Researcher: The surface this minibinder covers is mostly loops, around the active-site cysteines of a thioredoxin from Agaricomycetidae.

The target sequence is: MVEKIESMEQFQKLINGDVPVVIDCYADWCGPCRTIAPIFAKLSDEFTQVKFYKLNIDEQQDISNKLQIRSIPAFFIFRKGNKIEELVGANPSALRVRIHRSLAGCPS

The 93-residue starting binder is: ESEIEETLKAFKKLLREFKNSDATQSTKKGGIELTLNPGGRLPLEKSKKSKSRYALQGELRSKSGFPVAVFAKSIKEMEENLEEALKLVKENQ

Structure prediction before any mutation:
């Protein structure tokens, strides 16, 4: 299940957690963003050990600026306050690899 | 000049020619196509919340890469964002 980031406070809490969080940064006008969205949702059902969130860059401009987003879709994976993965572009296979890699060293 | 610099020059030229256009325009250089849309001037029914934020919207696409949308409030910002995006698209070819 993909949840939506709706505040800076929520974002800060999520990225500082012990569980990896994957963030799909998008905009409503972005065609490539719409193309990968169903794939992101499917990945959320596959990787239940990871939190999946989406961020609308027009609605959350402060967060977008903090992440220095200049092109979309952009994907960030955070754990314990650290950005551990980053991907720009609607690349499903690269996204899957990064999500899988974010679990390295975690008990399954 | 490097291939990225030549490609960026072509994109900057299109960007300057585009600013008064009502139609989608594109150019291809170095295996990468830039498409510029009059998206900031499209109908507002899609979303009022996003309608006025960006003067420029475009897409970079290559045969082997995955497209990215690039956006900016000014021509100068767009040139900077296109350079960064071009490097990313080249890395993913």

How do they meet?

Modeller: The binder's fourth strand lies against the target loop carrying Arg70, Ser71 and Ile72, with the binder's third strand and second helix alongside. All structures and outcomes here are computed by a model, with nothing measured in a lab.

Researcher: The first step is A69L, in the fourth strand. What happens?

Modeller: Predicted affinity is essentially unchanged, so the starting design remains the baseline, the best design so far. Either residue forms a backbone hydrogen bond with target Ile72. Leucine also reaches target Cys30 and Pro32, but that extra packing brings no clear benefit.

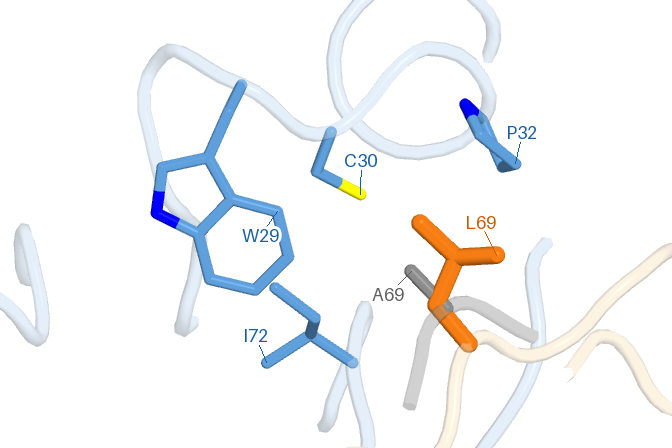
A69L, with the old side chain gray, the new one orange, and target Trp29, Cys30, Pro32 and Ile72 blue. The close-ups each come from a single predicted structure, whose polar contacts are dashed; the text follows the consensus of the predictions, so the two can differ.

Researcher: What about K49I, in a binder loop?

Modeller: It comes out level in the prediction and is set aside. Neither the charged lysine nor the hydrophobic isoleucine makes lasting contact with the target, which probably explains the indifference.

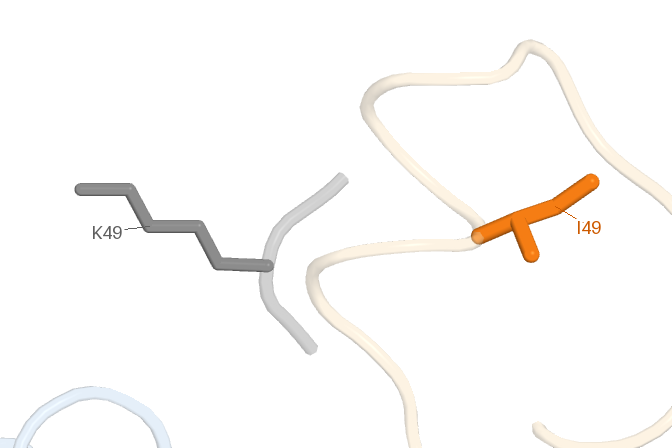
K49I, with the old binder laid onto the new pose and no target residue near enough to draw.

Researcher: And Q57I with P67M, in the third and fourth strands?

Modeller: Predicted affinity rises, and both swaps enter the baseline. Binder Ile57 rests against target Trp29 as glutamine did, but offers the ring a fully nonpolar partner. Binder Met67 keeps proline's contact with target Pro32, reaches Thr35 and forms a backbone hydrogen bond with Ala90. Proline has no backbone NH, so replacing it may help the strand pair with the target.

Binder Phe66 and Val68 also meet target Gly89, and binder Asn92 hydrogen-bonds to target Asn91, while contacts with target Pro92 and Ser71 drop away. The credit cannot be divided between the swaps.

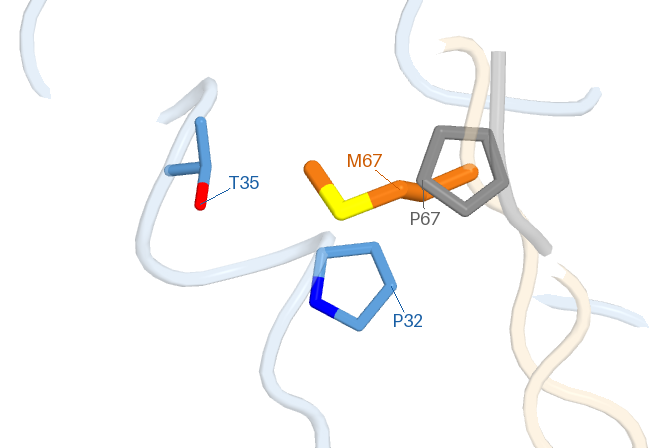
P67M beside target Pro32 and Thr35.

Researcher: How does N81R, in the second helix, fare?

Modeller: Predicted binding is stronger, and the swap is kept. Like the asparagine before it, binder Arg81 lies against target Arg70, now bringing two positive charges together. Arginines can stack their flat ends, and the salt bridge from binder Glu84 to target Arg70 may offset the repulsion. Binder Val70 also gains contact with target Ser71.

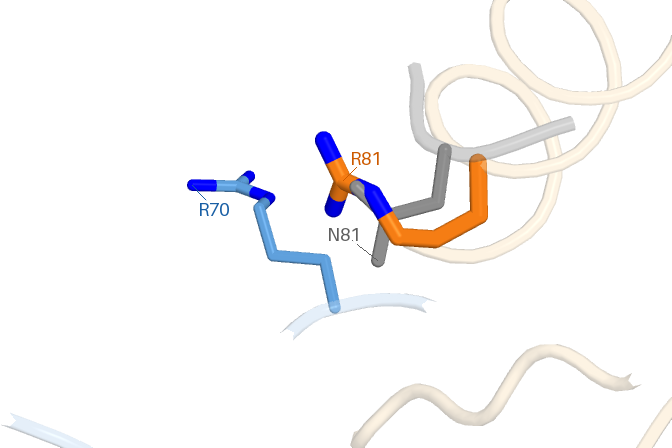
N81R beside target Arg70.

Researcher: What do the neighbouring swaps F66M and M67L do?

Modeller: Predicted affinity falls sharply, so both are dropped. Binder Phe66 lies across target Gly89, Ala90 and Asn91, whereas methionine there meets Gly31 and Pro32 instead. Binder Leu67 keeps the backbone bond to target Ala90 but loses the packing against Pro32 and Thr35. The hydrogen bond to target Asn91 also goes. The aromatic ring and the longer side chain may each suit their patch better, though this step doesn't separate them.

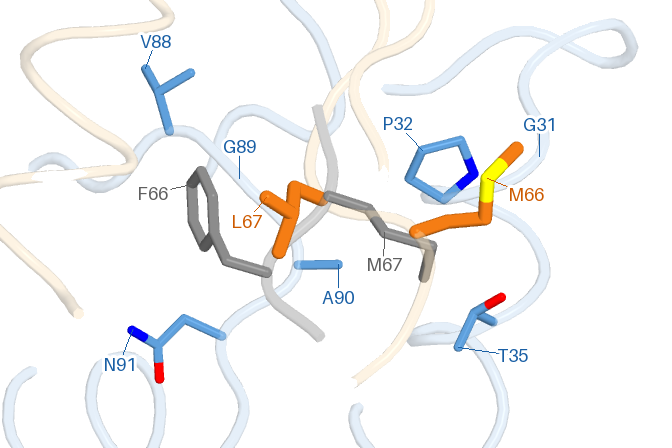
F66M and M67L among target Gly31, Pro32, Thr35 and Val88 through Asn91.

Researcher: Suppose I57L is paired with F71K, in the fourth strand.

Modeller: That comes out behind in the prediction, and the baseline stands. Binder Leu57 still touches target Trp29. Binder Lys71 also touches Trp29 and forms a salt bridge with target Asp58, but gives up phenylalanine's contacts with the target's own Ile57 and Arg70. The charge pair may not repay the lost packing, although the leucine could share the blame.

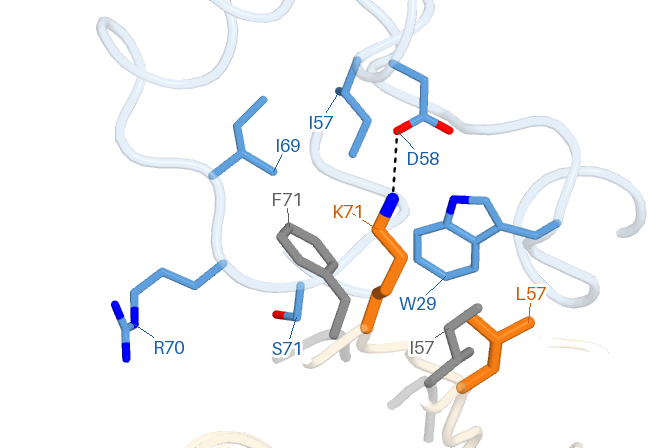
F71K and I57L near target Trp29, Ile57, Asp58 and Arg70.

Researcher: What follows from V68D and V70Y, both in the fourth strand?

Modeller: The predicted effect is strongly negative, and the valines stay. In the baseline they touch target Gly89 and Ser71, respectively. The variant cannot be placed reliably on the target, so its contacts are unknown. Valine favors strands, and a charged aspartate or a bulky tyrosine could disturb this closely fitted one.

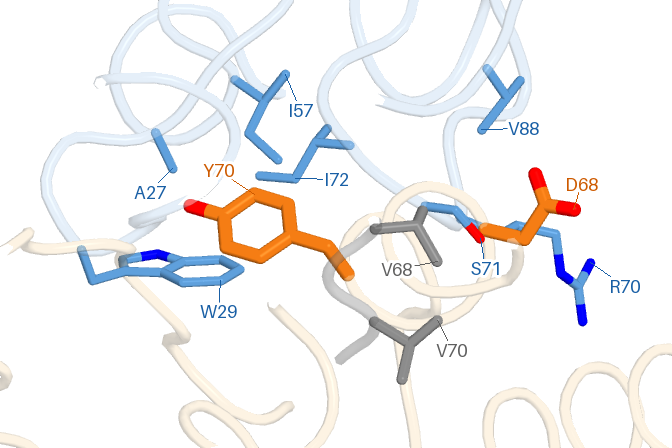
V68D and V70Y laid onto the earlier design's pose, with target residues including Trp29, Ser71, Ile72 and Val88.

Researcher: And E59P, in the third strand, together with M67N?

Modeller: Predicted binding is far weaker, so neither is kept. Binder Glu59 and Met67 both contact target Pro32 in the baseline, but there is no trustworthy arrangement of the variant to compare. Proline may disrupt the strand's hydrogen bonding, and asparagine is a short, polar substitute for methionine.

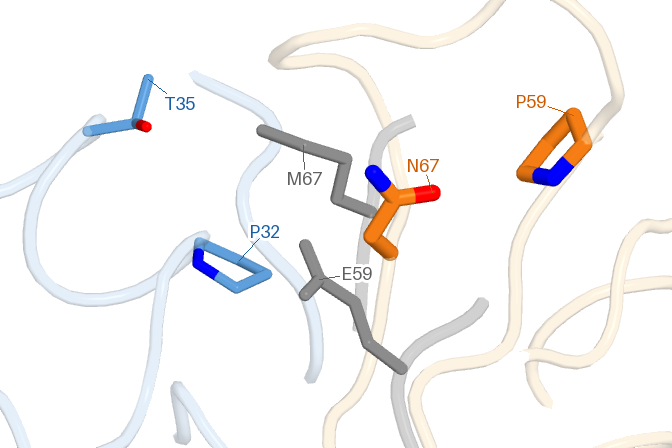
M67N and E59P with target Pro32 and Thr35.

Researcher: What about G30H in a loop, with K76E in the second helix?

Modeller: Predicted affinity increases, and both join the baseline. Neither position has a persistent contact with the target before or after, so the contacts don't explain the gain. An indirect effect on the binder's fold or charge is possible.

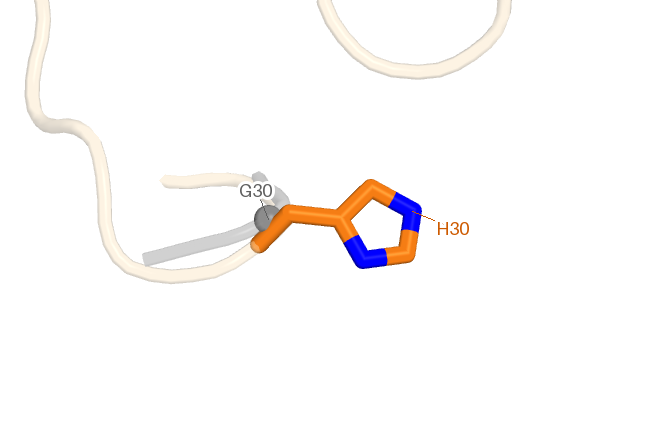
G30H, with no target residue close enough to show.

Researcher: Does reversing a loop charge with D22K matter?

Modeller: The predicted effect is neutral, and the baseline keeps its aspartate. With either charge, this binder position has no stable partner on the target.

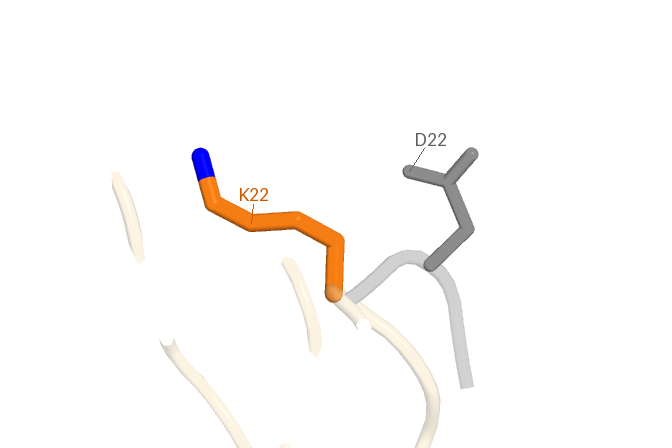
D22K, with no target residue within drawing range.

Researcher: How about E33A, in the second strand, with F71R?

Modeller: Predicted affinity decreases, and the pair is discarded. Binder position 33 makes no lasting target contact either way. Binder Arg71 behaves like the earlier lysine, keeping target Trp29 and bridging to Asp58 while losing Ile57 and Arg70. Binder Arg81 also leaves target Arg70, and the hydrogen bond to target Asn91 disappears. Those losses may outweigh the small packing gains along the fourth strand.

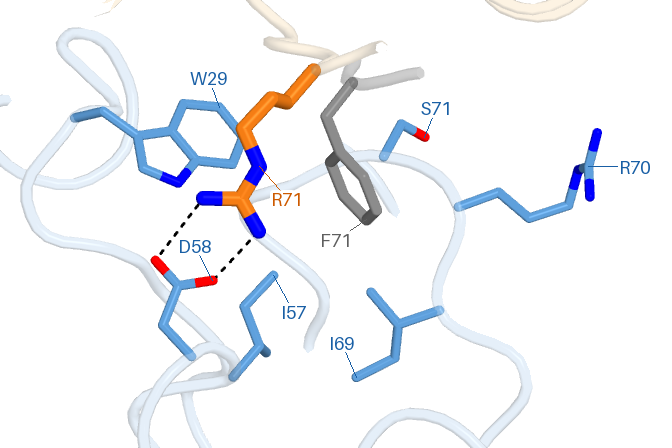
F71R near target Trp29, Ile57, Asp58 and Arg70.

Researcher: What does A69G do on its own?

Modeller: It weakens predicted binding, so alanine stays. Glycine preserves the backbone bond to target Ile72 but lacks the methyl group that, in this baseline, touches target Pro32. Binder Glu59 also loses its hydrogen bond to target Gly31, and binder Val70 parts from target Ser71. Lost packing and a more flexible strand are both plausible causes.

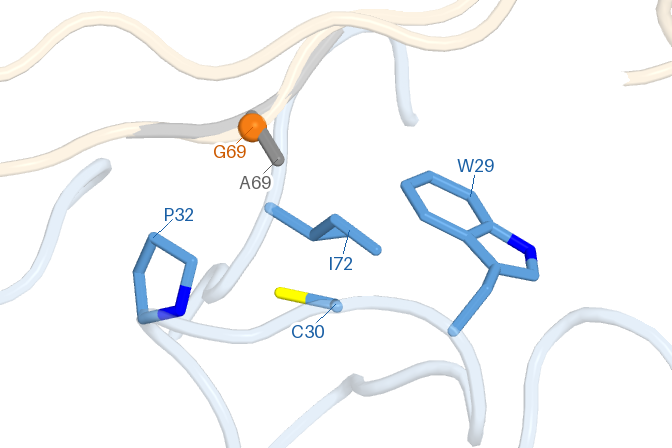
A69G beside target Trp29, Cys30, Pro32 and Ile72.

Researcher: And E59Q?

Modeller: The predicted effect is negative, and glutamate is retained. Glutamine still lies against target Pro32, but the hydrogen bond to the backbone of target Gly31 is gone, as is binder Val70's contact with target Ser71. The two side chains are similar in size, which suggests the charged carboxylate is the better partner for that backbone NH.

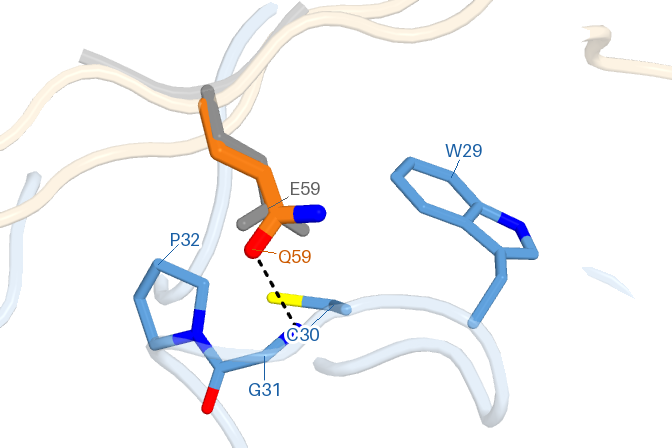
E59Q beside target Trp29, Cys30, Gly31 and Pro32.

Researcher: What happens with F66L plus N92Y, near the end of the second helix?

Modeller: The pair comes out far behind in the prediction and is dropped. Binder Leu66 keeps target Gly89 and Asn91 but misses Ala90. Binder Tyr92 leans on target Leu87 in place of asparagine's hydrogen bond to Asn91. Binder Met67 and Ala69 also lose packing against target Ala90 and Pro32, respectively, so either swap may be unsettling the strand.

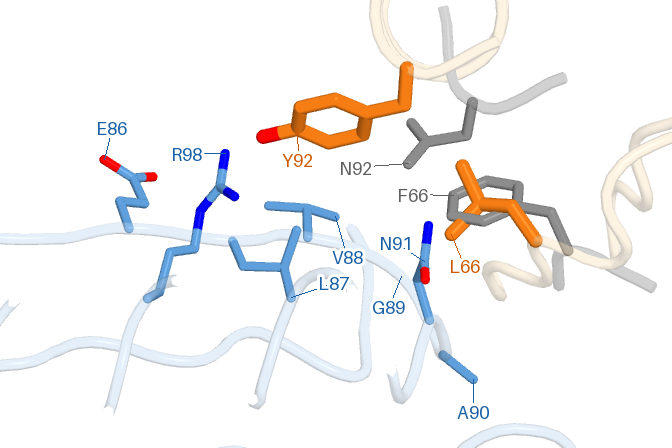
F66L and N92Y with target Glu86 through Asn91, and Arg98.

Researcher: How does A69V with R81E turn out?

Modeller: Predicted affinity falls steeply, leaving the baseline as it is. Binder Val69 adds contacts with target Trp29 and Cys30, and binder Glu81 replaces the like-charge pairing at target Arg70 with a salt bridge. Both look attractive, yet binder Glu59 loses its bond to target Gly31, and binder Met67 loses packing against target Thr35 and Ala90. The branched valine or the new charge pair may shift the binder at the expense of those contacts.

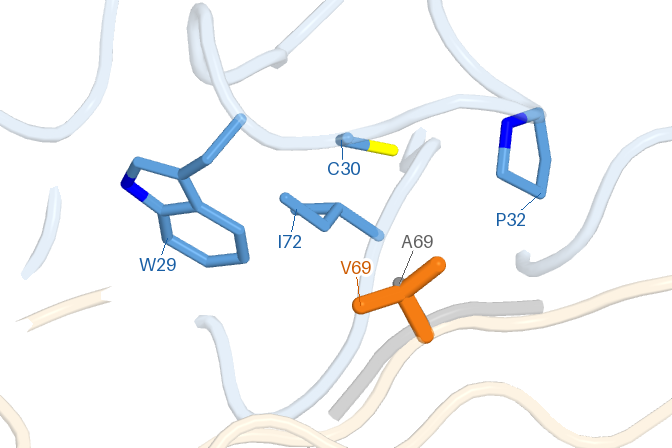
A69V beside target Trp29, Cys30, Pro32 and Ile72.

Researcher: And F71R paired with K90F, in the second helix?

Modeller: Predicted binding is about the same, so neither is adopted. Binder Arg71 again trades target Ile57 and Arg70 for a salt bridge to Asp58, while binder position 90 has no regular target contact with either residue. This time the bond to target Asn91 survives, and binder Arg81 gains a hydrogen bond to the backbone of target Arg70. The cost of replacing the phenylalanine therefore seems to depend on what else changes.

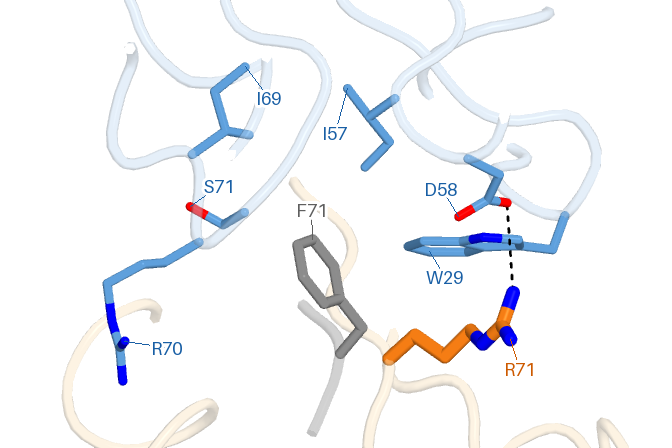
F71R with target Trp29, Ile57, Asp58 and Ile69 through Ser71.

Researcher: Which design is best overall?

Modeller: The one carrying G30H, Q57I, P67M, K76E and N81R. It comes out far ahead of the start in the prediction, with a confidently modelled interface.

Its sequence is: ESEIEETLKAFKKLLREFKNSDATQSTKKHGIELTLNPGGRLPLEKSKKSKSRYALIGELRSKSGFMVAVFAKSIEEMEERLEEALKLVKENQ

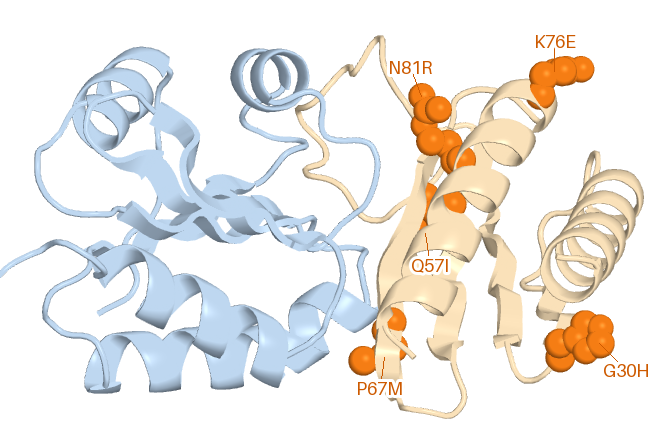
The whole final complex, with the target pale blue, the binder pale orange and the side chains that differ from the start as orange spheres.

Researcher: What does this target want from a binder?

Modeller: The predictions favor a hydrophobic strand at binder positions 66 to 71, with backbone bonds to target Ala90 and Ile72. That means aromatic Phe66 against target Gly89 through Asn91, long Met67 reaching target Pro32 and Thr35, and valines at 68 and 70. Alanine suffices at 69, and leucine is tolerated there in the starting design. Binder Tyr54, Ile57 and Phe71 cover target Trp29.

Around that core, they favor binder Glu59 bonding to target Gly31, binder Asn92 to target Asn91, and binder Arg81 and Glu84 beside target Arg70. They argue against glycine at 69 and glutamine at 59. From paired swaps only, they also discourage replacing Phe66, shortening Met67, putting proline at 59, or adding charge at 68 and bulk at 70. A new salt bridge is no guarantee: none of the variants gaining one at 71 or 81 raises predicted affinity.